A tryptophan on one of the target's helices marks this binding site, which takes in a long helical stretch and the strands and loops beside it. The target is an FHA domain protein from Bacteriovoracales, or possibly one domain of it.

Target sequence: MAVKLKIQSKQESYIVILKPNLTFGRSKEDADIFLNDSKVSSVHFQILFDGDEILVKDLGSKNGTHINGRRIEEEITLYTYDVITAGNFSIRLDQKSLNSLELSKFSRQDEPNAWGENISNIHKTLRFTLEEEKRKVQLKKRTKVKSKA

Starting design, a 94-residue minibinder: NPGEVDEDELVDTMERIVETAMQALLNVYRAAIAAVSSGKAKEWYRRQFLAHLQVIYLDGVDTALELGEILEDPELARRIIARLDRLYERYGKV

Here is the predicted structure of the unmutated complex.
């Protein structure tokens, strides 16, 4: 199973496979991953991955690269529930793509005051509840089709 | 009709699911800022709150779009997203 990134804005959401070096930006020609947003620089930030650690580096962007709302000034490790913001885009690990070893490996271990654990639980519960509602709708549609046969 | 989706109920349910997550985030945020005295530390938690609020909102939007696809009803997705937009605006003012 490949580690994946979820890339979101209000207008679009998509998944990409994490590679050892990915650049993100508004330039389709110069960035590996296109972010369609005027607030994003042509080559805005970079994600590096060596199999053990995921690093985020701003590439001199005009508006900055933020992790959990904080502008980064140097290379920073990305953890499972961290949120990268560049312009109107949010980029994060796709937790569905992580097995239990990867989930543990990329989880923050030094979070004080249970803040990180609480945030993690909120996202887990939301994801579970949204998927259950989607499943109920899918089952109702399948049941309607079967009852008409 | 057994098996028929009630769209009004679905819209309300989606709003409730997303708002529950946003309220939980707000509760954790309020507890965090109550535990610190520094304005700088409080601003740091606010920035994190807003980043995670956006992700909660966007996960709701993604699910609304998927429901619209499943039901072949893009107007349903727009109705849900309109509710989520109002939640996002309201919780983003905190």
């Amino acid at each position: 199973m490949a580690v994946k990134l979820k890339i979101q804005s209000k207008q679009e959401s998509y998944i990409v496979i994490l590679k050892p070096n990915l650049t993100f930006g508004r330039s389709k020609e110069d960035a590996d991953i296109f972010l369609n947003d005027s607030k994003v620089s042509s080559v805005h930030f970079q994600i590096l991955f060596d199999g053990d650690e995921i690093l985020v580096k701003d590439l001199g962007s005009k508006n900055g690269t933020h992790i959990n709302g904080r502008r980064i000034e140097e290379e920073i490790t990305l953890y499972t529930y961290d949120v990268i913001t560049a312009g109107n885009f949010s980029i994060r690990l796709d937790q569905k793509s992580l097995n239990s070893l990867e989930l543990s490996k990329f989880s923050r271990q030094d979070e004080p005051n249970a803040w990180g654990e609480n945030i993690s639980n909120i996202h887990k519960t939301l994801r579970f509840t949204l998927e259950e509602e989607k499943r109920k709708v899918q089952l109702k549609k399948r049941t309607k089709v079967k009852s008409k046969a | 009709n057994p098996g028929e989706v009630d769209e009004d109920e679905l819209v309300d349910t989606m709003e409730r699911i997303v708002e529950t997550a946003m309220q939980a985030l707000l509760n954790v945020y309020r507890a965090a800022i109550a535990a610190v005295s520094s304005g700088k530390a409080k601003e740091w938690y606010r920035r994190q709150f807003l980043a995670h609020l956006q992700v909660i909102y966007l996960d709701g939007v993604d699910t609304a779009l998927e429901l619209g696809e499943i039901l072949e009803d893009p107007e349903l997705a727009r109705r849900i997203i309109a509710r989520l937009d109002r939640l996002y605006e309201r919780y983003g003012k905190v």

The binder's first two helices lie against the site. All structures and outcomes here are computed by a prediction model, not measured in an assay. Each trial makes one mutation in the working design, the best so far, and is compared with it.

## Trial 1: L25→Y

Binder L25, in helix 1, rests on target I122. True or false: L25→Y would impair predicted recognition of the target?

Result: True, and the starting design stays. The tyrosine reaches target W115 and I119 as well as I122, but its larger, polar-tipped ring may fit this hydrophobic patch less well than leucine.

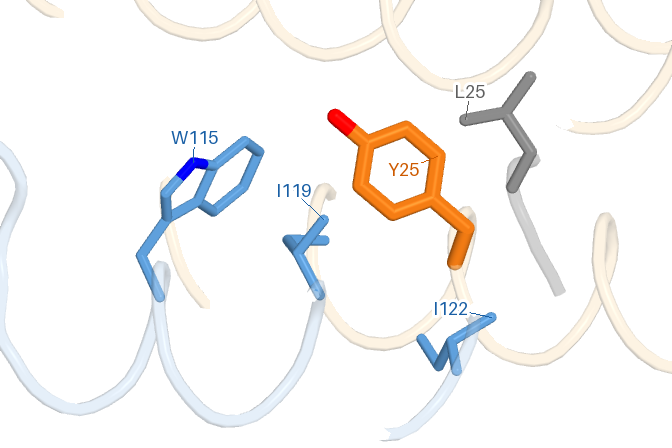
L25→Y beside target W115, I119 and I122, with the old side chain gray, the new one orange and target residues blue. The close-ups each come from a single predicted structure, whose polar contacts are dashed; only those that persist from model to model count as bonds in the text.

## Trial 2: Y88→R

Binder Y88, in helix 3, has no consistent contact with the target. How does Y88→R affect the computed favourability of binding?

Result: It rises sharply, and Y88→R enters the working design. The arginine lies near target K10, a like charge, which does not explain the gain. Binder W44 newly meets target E111 and P112, so the benefit may be indirect.

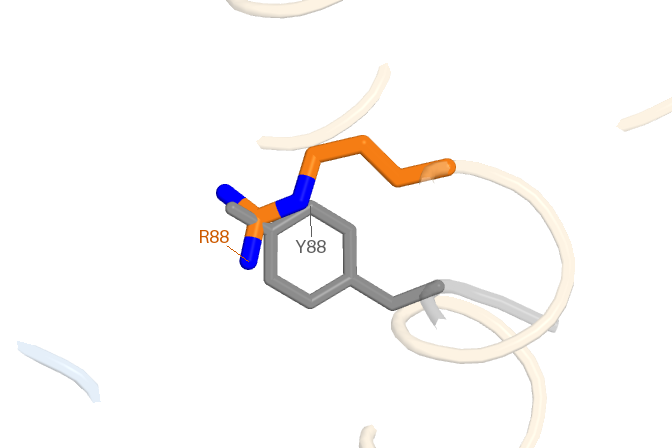
Y88→R, with no target residue near enough to draw.

## Trial 3: L71→F

Binder L71 ends helix 2, against target V137. Is L71→F a favourable change for predicted binding?

Result: No, it is strongly unfavourable. The ring keeps V137 and adds target K141, but binder W44, far along the helix, loses target E111 and P112. Extra bulk at this end may shift the whole binder.

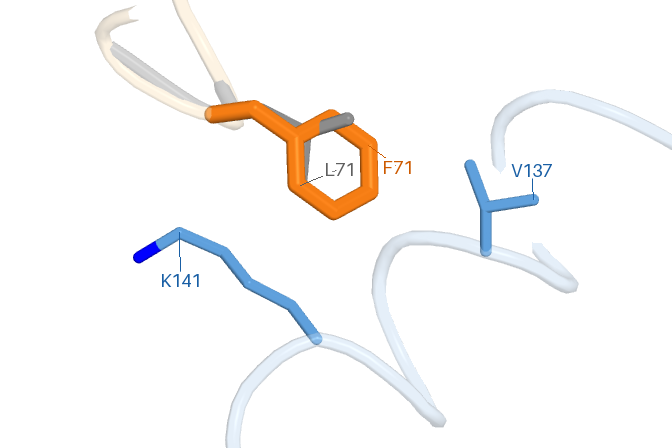
L71→F with target V137 and K141, the old binder overlaid on the new pose.

## Trial 4: A32→V

Binder A32, in helix 1, touches target W115. Would A32→V impair modelled recognition?

Result: Yes, severely. Valine still touches W115, while binder W44 parts from target E111 and P112. There is probably too little room beside the tryptophan for a branched side chain.

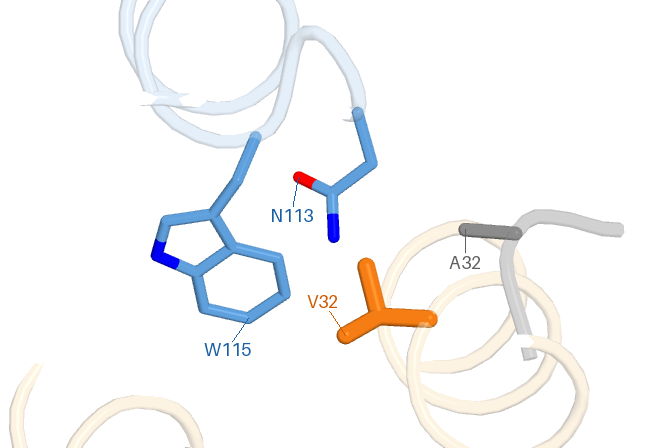
A32→V beside target N113 and W115.

## Trial 5: I33→V

Binder I33, in helix 1, makes no lasting contact with the target. What does I33→V do to the predicted favourability of binding?

Result: It goes down. Valine makes no lasting contact either, so the interface offers no explanation. The missing carbon may matter to the binder's own packing.

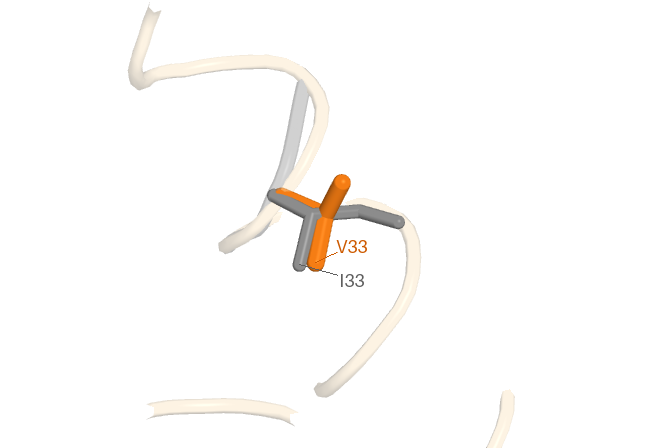
I33→V, the old binder overlaid on the new pose, with no target residue in drawing range.

## Trial 6: D73→S

Binder D73 sits in the loop after helix 2, without a regular target partner. Is D73→S expected to favour binding?

Result: The prediction is neutral, and D73 stays. Serine finds no partner either, so this charge seems to matter little to the interface.

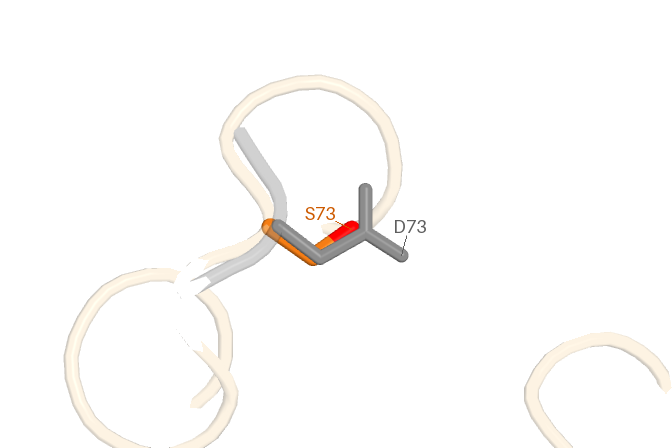
D73→S, with no target residue close enough to show.

## Trial 7: L58→I

Binder L58, in helix 2, nestles against target Q8, V83, S90 and R92 and makes a backbone hydrogen bond to Q8. True or false: L58→I would impair predicted recognition?

Result: True, so leucine stays. Isoleucine holds none of these contacts, and binder W44 loses target E111 and P112. Branching next to the backbone probably gives the wrong shape for reaching the target's strands.

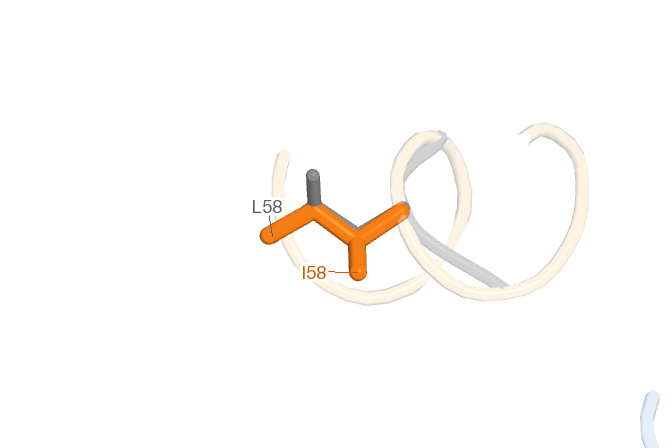
L58→I, the old binder overlaid on the new pose, with no target residue near enough to draw.

## Trial 8: D62→A

Binder D62, in helix 2, forms a salt bridge with target K6 and a hydrogen bond with target S13. How does the computed favourability of binding respond to D62→A?

Result: It falls. Alanine only grazes target Q8 and can replace neither polar interaction, which likely loosens the hold on the strands.

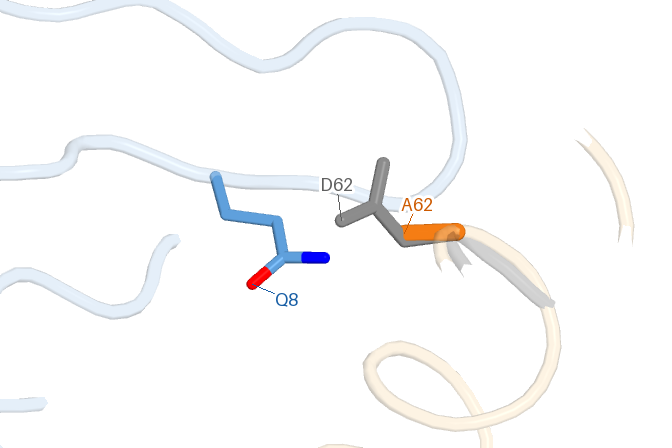
D62→A beside target Q8.

## Trial 9: Q48→E

Binder Q48, in helix 2, lies against target W115. Does Q48→E count as favourable for predicted binding?

Result: Yes, and it joins Y88→R in the working design. Glutamate keeps the W115 contact, and binder W44 now meets that ring too. Better enclosure of the tryptophan may help, but the new charge sits near the similarly charged target E111, and the cause is uncertain.

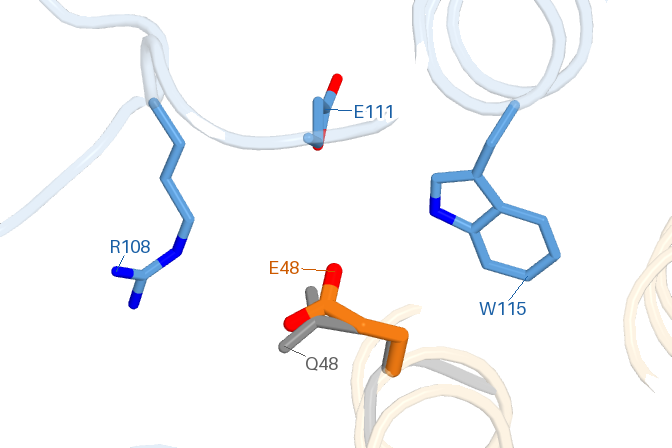
Q48→E with target R108, E111 and W115.

## Trial 10: T63→Y

Binder T63, in helix 2, contacts target L130. Would T63→Y weaken modelled recognition?

Result: No, it stays about level, and T63 is kept. Tyrosine retains L130, reaches target K134 and hydrogen-bonds to target E131. Binder L25 loses target I122, however, so gains and losses may cancel.

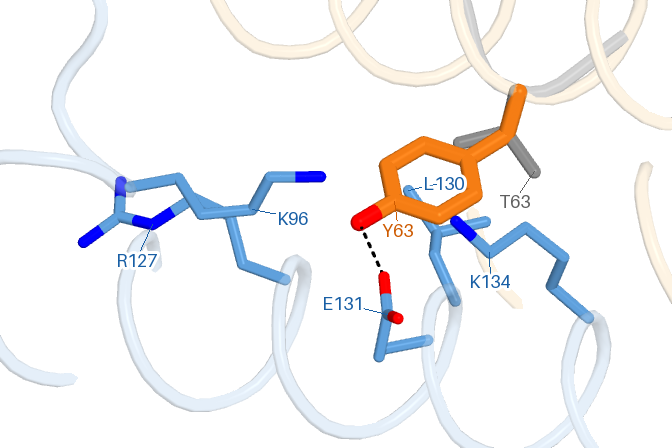
T63→Y among target K96, R127, L130, E131 and K134.

## Trial 11: A51→M

Binder A51, in helix 2, touches target N68. How is the predicted favourability of binding affected by A51→M?

Result: It is essentially unaffected, and A51 stays. Methionine adds target Y81, and binder E48 gains a hydrogen bond to target W115. There seems to be room for a longer side chain, but little reward.

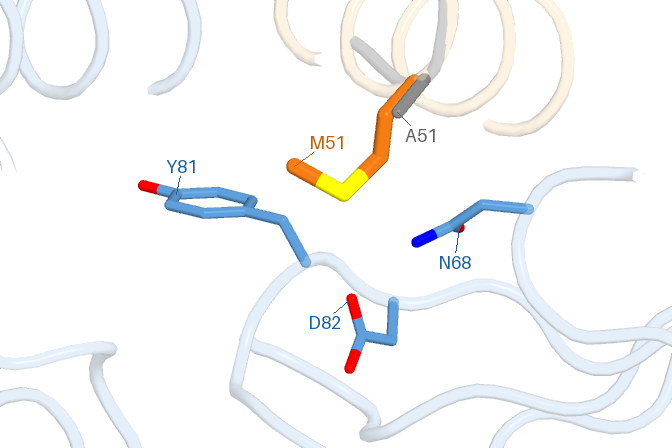
A51→M near target N68, Y81 and D82.

## Trial 12: L67→F

Binder L67, in helix 2, leans on target K134 and V137. Is L67→F favourable in the binding prediction?

Result: It is neutral, and L67 remains. The ring keeps both partners and adds target E133, while binder I70 trades target K134 for K141. Either hydrophobic side chain appears to cover this surface adequately.

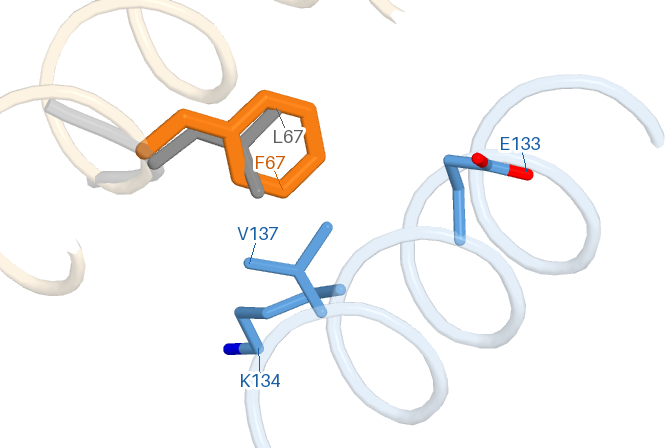
L67→F against target E133, K134 and V137.

## Trial 13: Y57→M

Binder Y57, in helix 2, just brushes target K10. True or false: Y57→M would impair computed recognition?

Result: True, so tyrosine stays. Methionine sits more fully against K10, but binder W44 moves from target E111 and P112 to target R70. The aromatic ring may help support the previous arrangement.

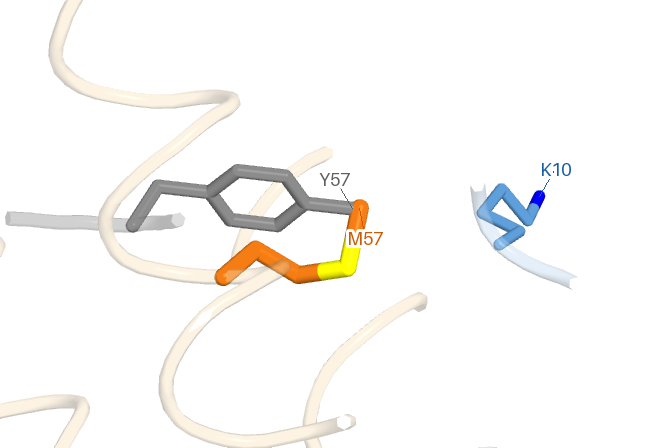
Y57→M beside target K10.

## Trial 14: V55→A

Binder V55, midway along helix 2, contacts target Y81 and H123. Which way does V55→A move the predicted favourability of binding?

Result: Steeply down. Alanine loses both partners, showing only a backbone hydrogen bond to target R92, and binder L25 and Y29 lose target I122 and W115, respectively. Removing valine's methyl groups likely leaves a gap at the heart of the interface.

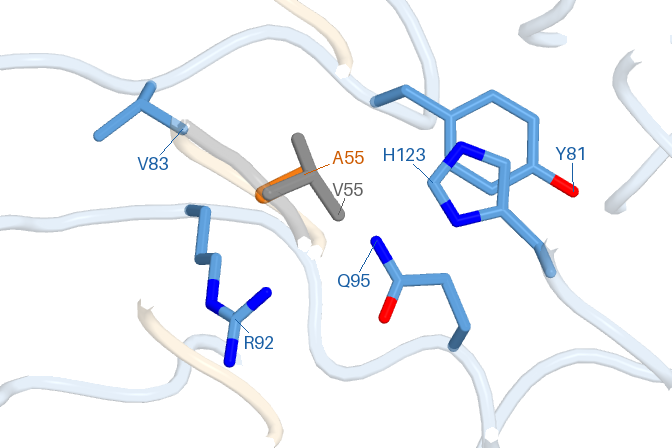
V55→A amid target Y81, V83, R92, Q95 and H123.

## Trial 15: M14→R

Binder M14, in helix 1, lies on target L130. Is M14→R expected to help binding?

Result: No, the prediction is much worse. Arginine makes no stable target contact, and binder L10 and T13 lose their hold on the target helix, though binder R16 gains a salt bridge to target E133. A charge is probably a poor substitute for methionine against leucine.

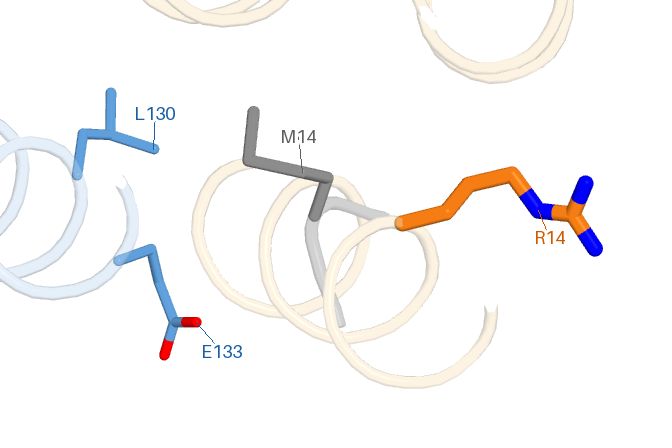
M14→R with target L130 and E133.

## Trial 16: I81→M

Binder I81, in helix 3, makes only glancing contact with target K10. Would I81→M impair predicted recognition?

Result: No, it holds steady, and I81 is retained. Methionine is just as marginal at K10, suggesting that either hydrophobic residue serves at this edge.

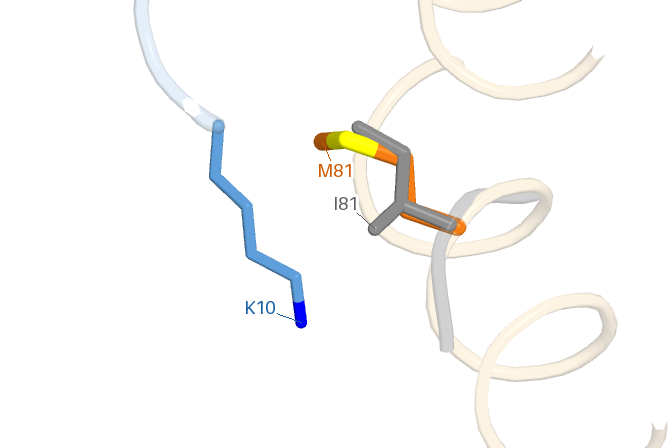
I81→M near target K10.

## Trial 17: E48→F

Binder E48 rests on target W115, near the negative charge of target E111. What happens to the computed favourability of binding with E48→F?

Result: It hardly changes, and E48 stays. Phenylalanine contacts target N68, W115 and I119 and forms a backbone hydrogen bond with N68. Meanwhile binder Y29 loses target W115, and binder W44 loses target E111 and P112. These changes may offset each other, and a negative charge does not appear essential here.

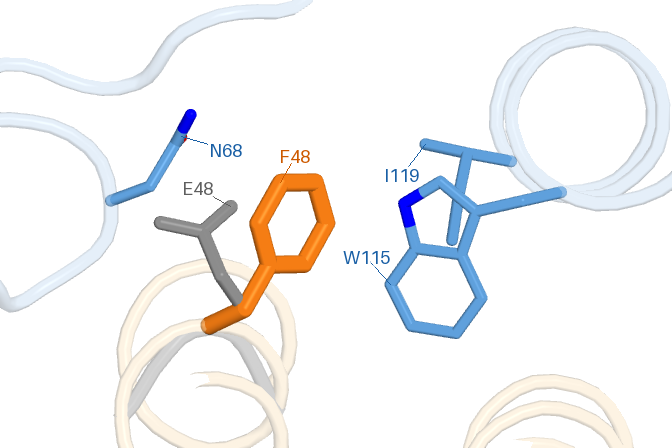
E48→F with target N68, W115 and I119, the old binder overlaid on the new pose.

## What this target wants

The best design carries Y88→R and Q48→E. It is predicted to bind far better than the start, and its modelled interface is a confident one.

Final sequence: NPGEVDEDELVDTMERIVETAMQALLNVYRAAIAAVSSGKAKEWYRREFLAHLQVIYLDGVDTALELGEILEDPELARRIIARLDRLRERYGKV

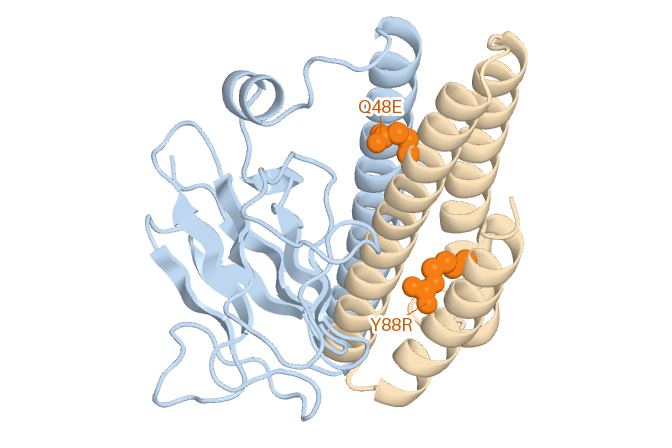
The final complex, with the target pale blue, the binder pale orange and the side chains that differ from the start as orange spheres.

The predictions favour closely fitted hydrophobic side chains along the target's helices: binder M14 on target L130, binder L25 on target I122, binder L71 on target V137, and a small residue, A32, against target W115. On helix 2, they favour valine at 55 against target Y81 and H123, leucine at 58 on the strands, and aspartate at 62 for target K6 and S13.

They also favour arginine at binder position 88, for unclear reasons, and glutamate over glutamine at 48, where phenylalanine does about as well. Binder I33 and Y57 are worth keeping despite little direct contact. Binder W44 losing target E111 and P112 accompanies several setbacks, but also a neutral trial, so it is only a warning sign.

The changes to avoid, by these predictions, are extra bulk at binder positions 25, 32 and 71, trimming 55 or 62 to alanine, isoleucine at 58 and arginine at 14. Positions 51, 63, 67, 73 and 81 tolerate the substitutions tried, but added contacts alone do not promise better predicted binding.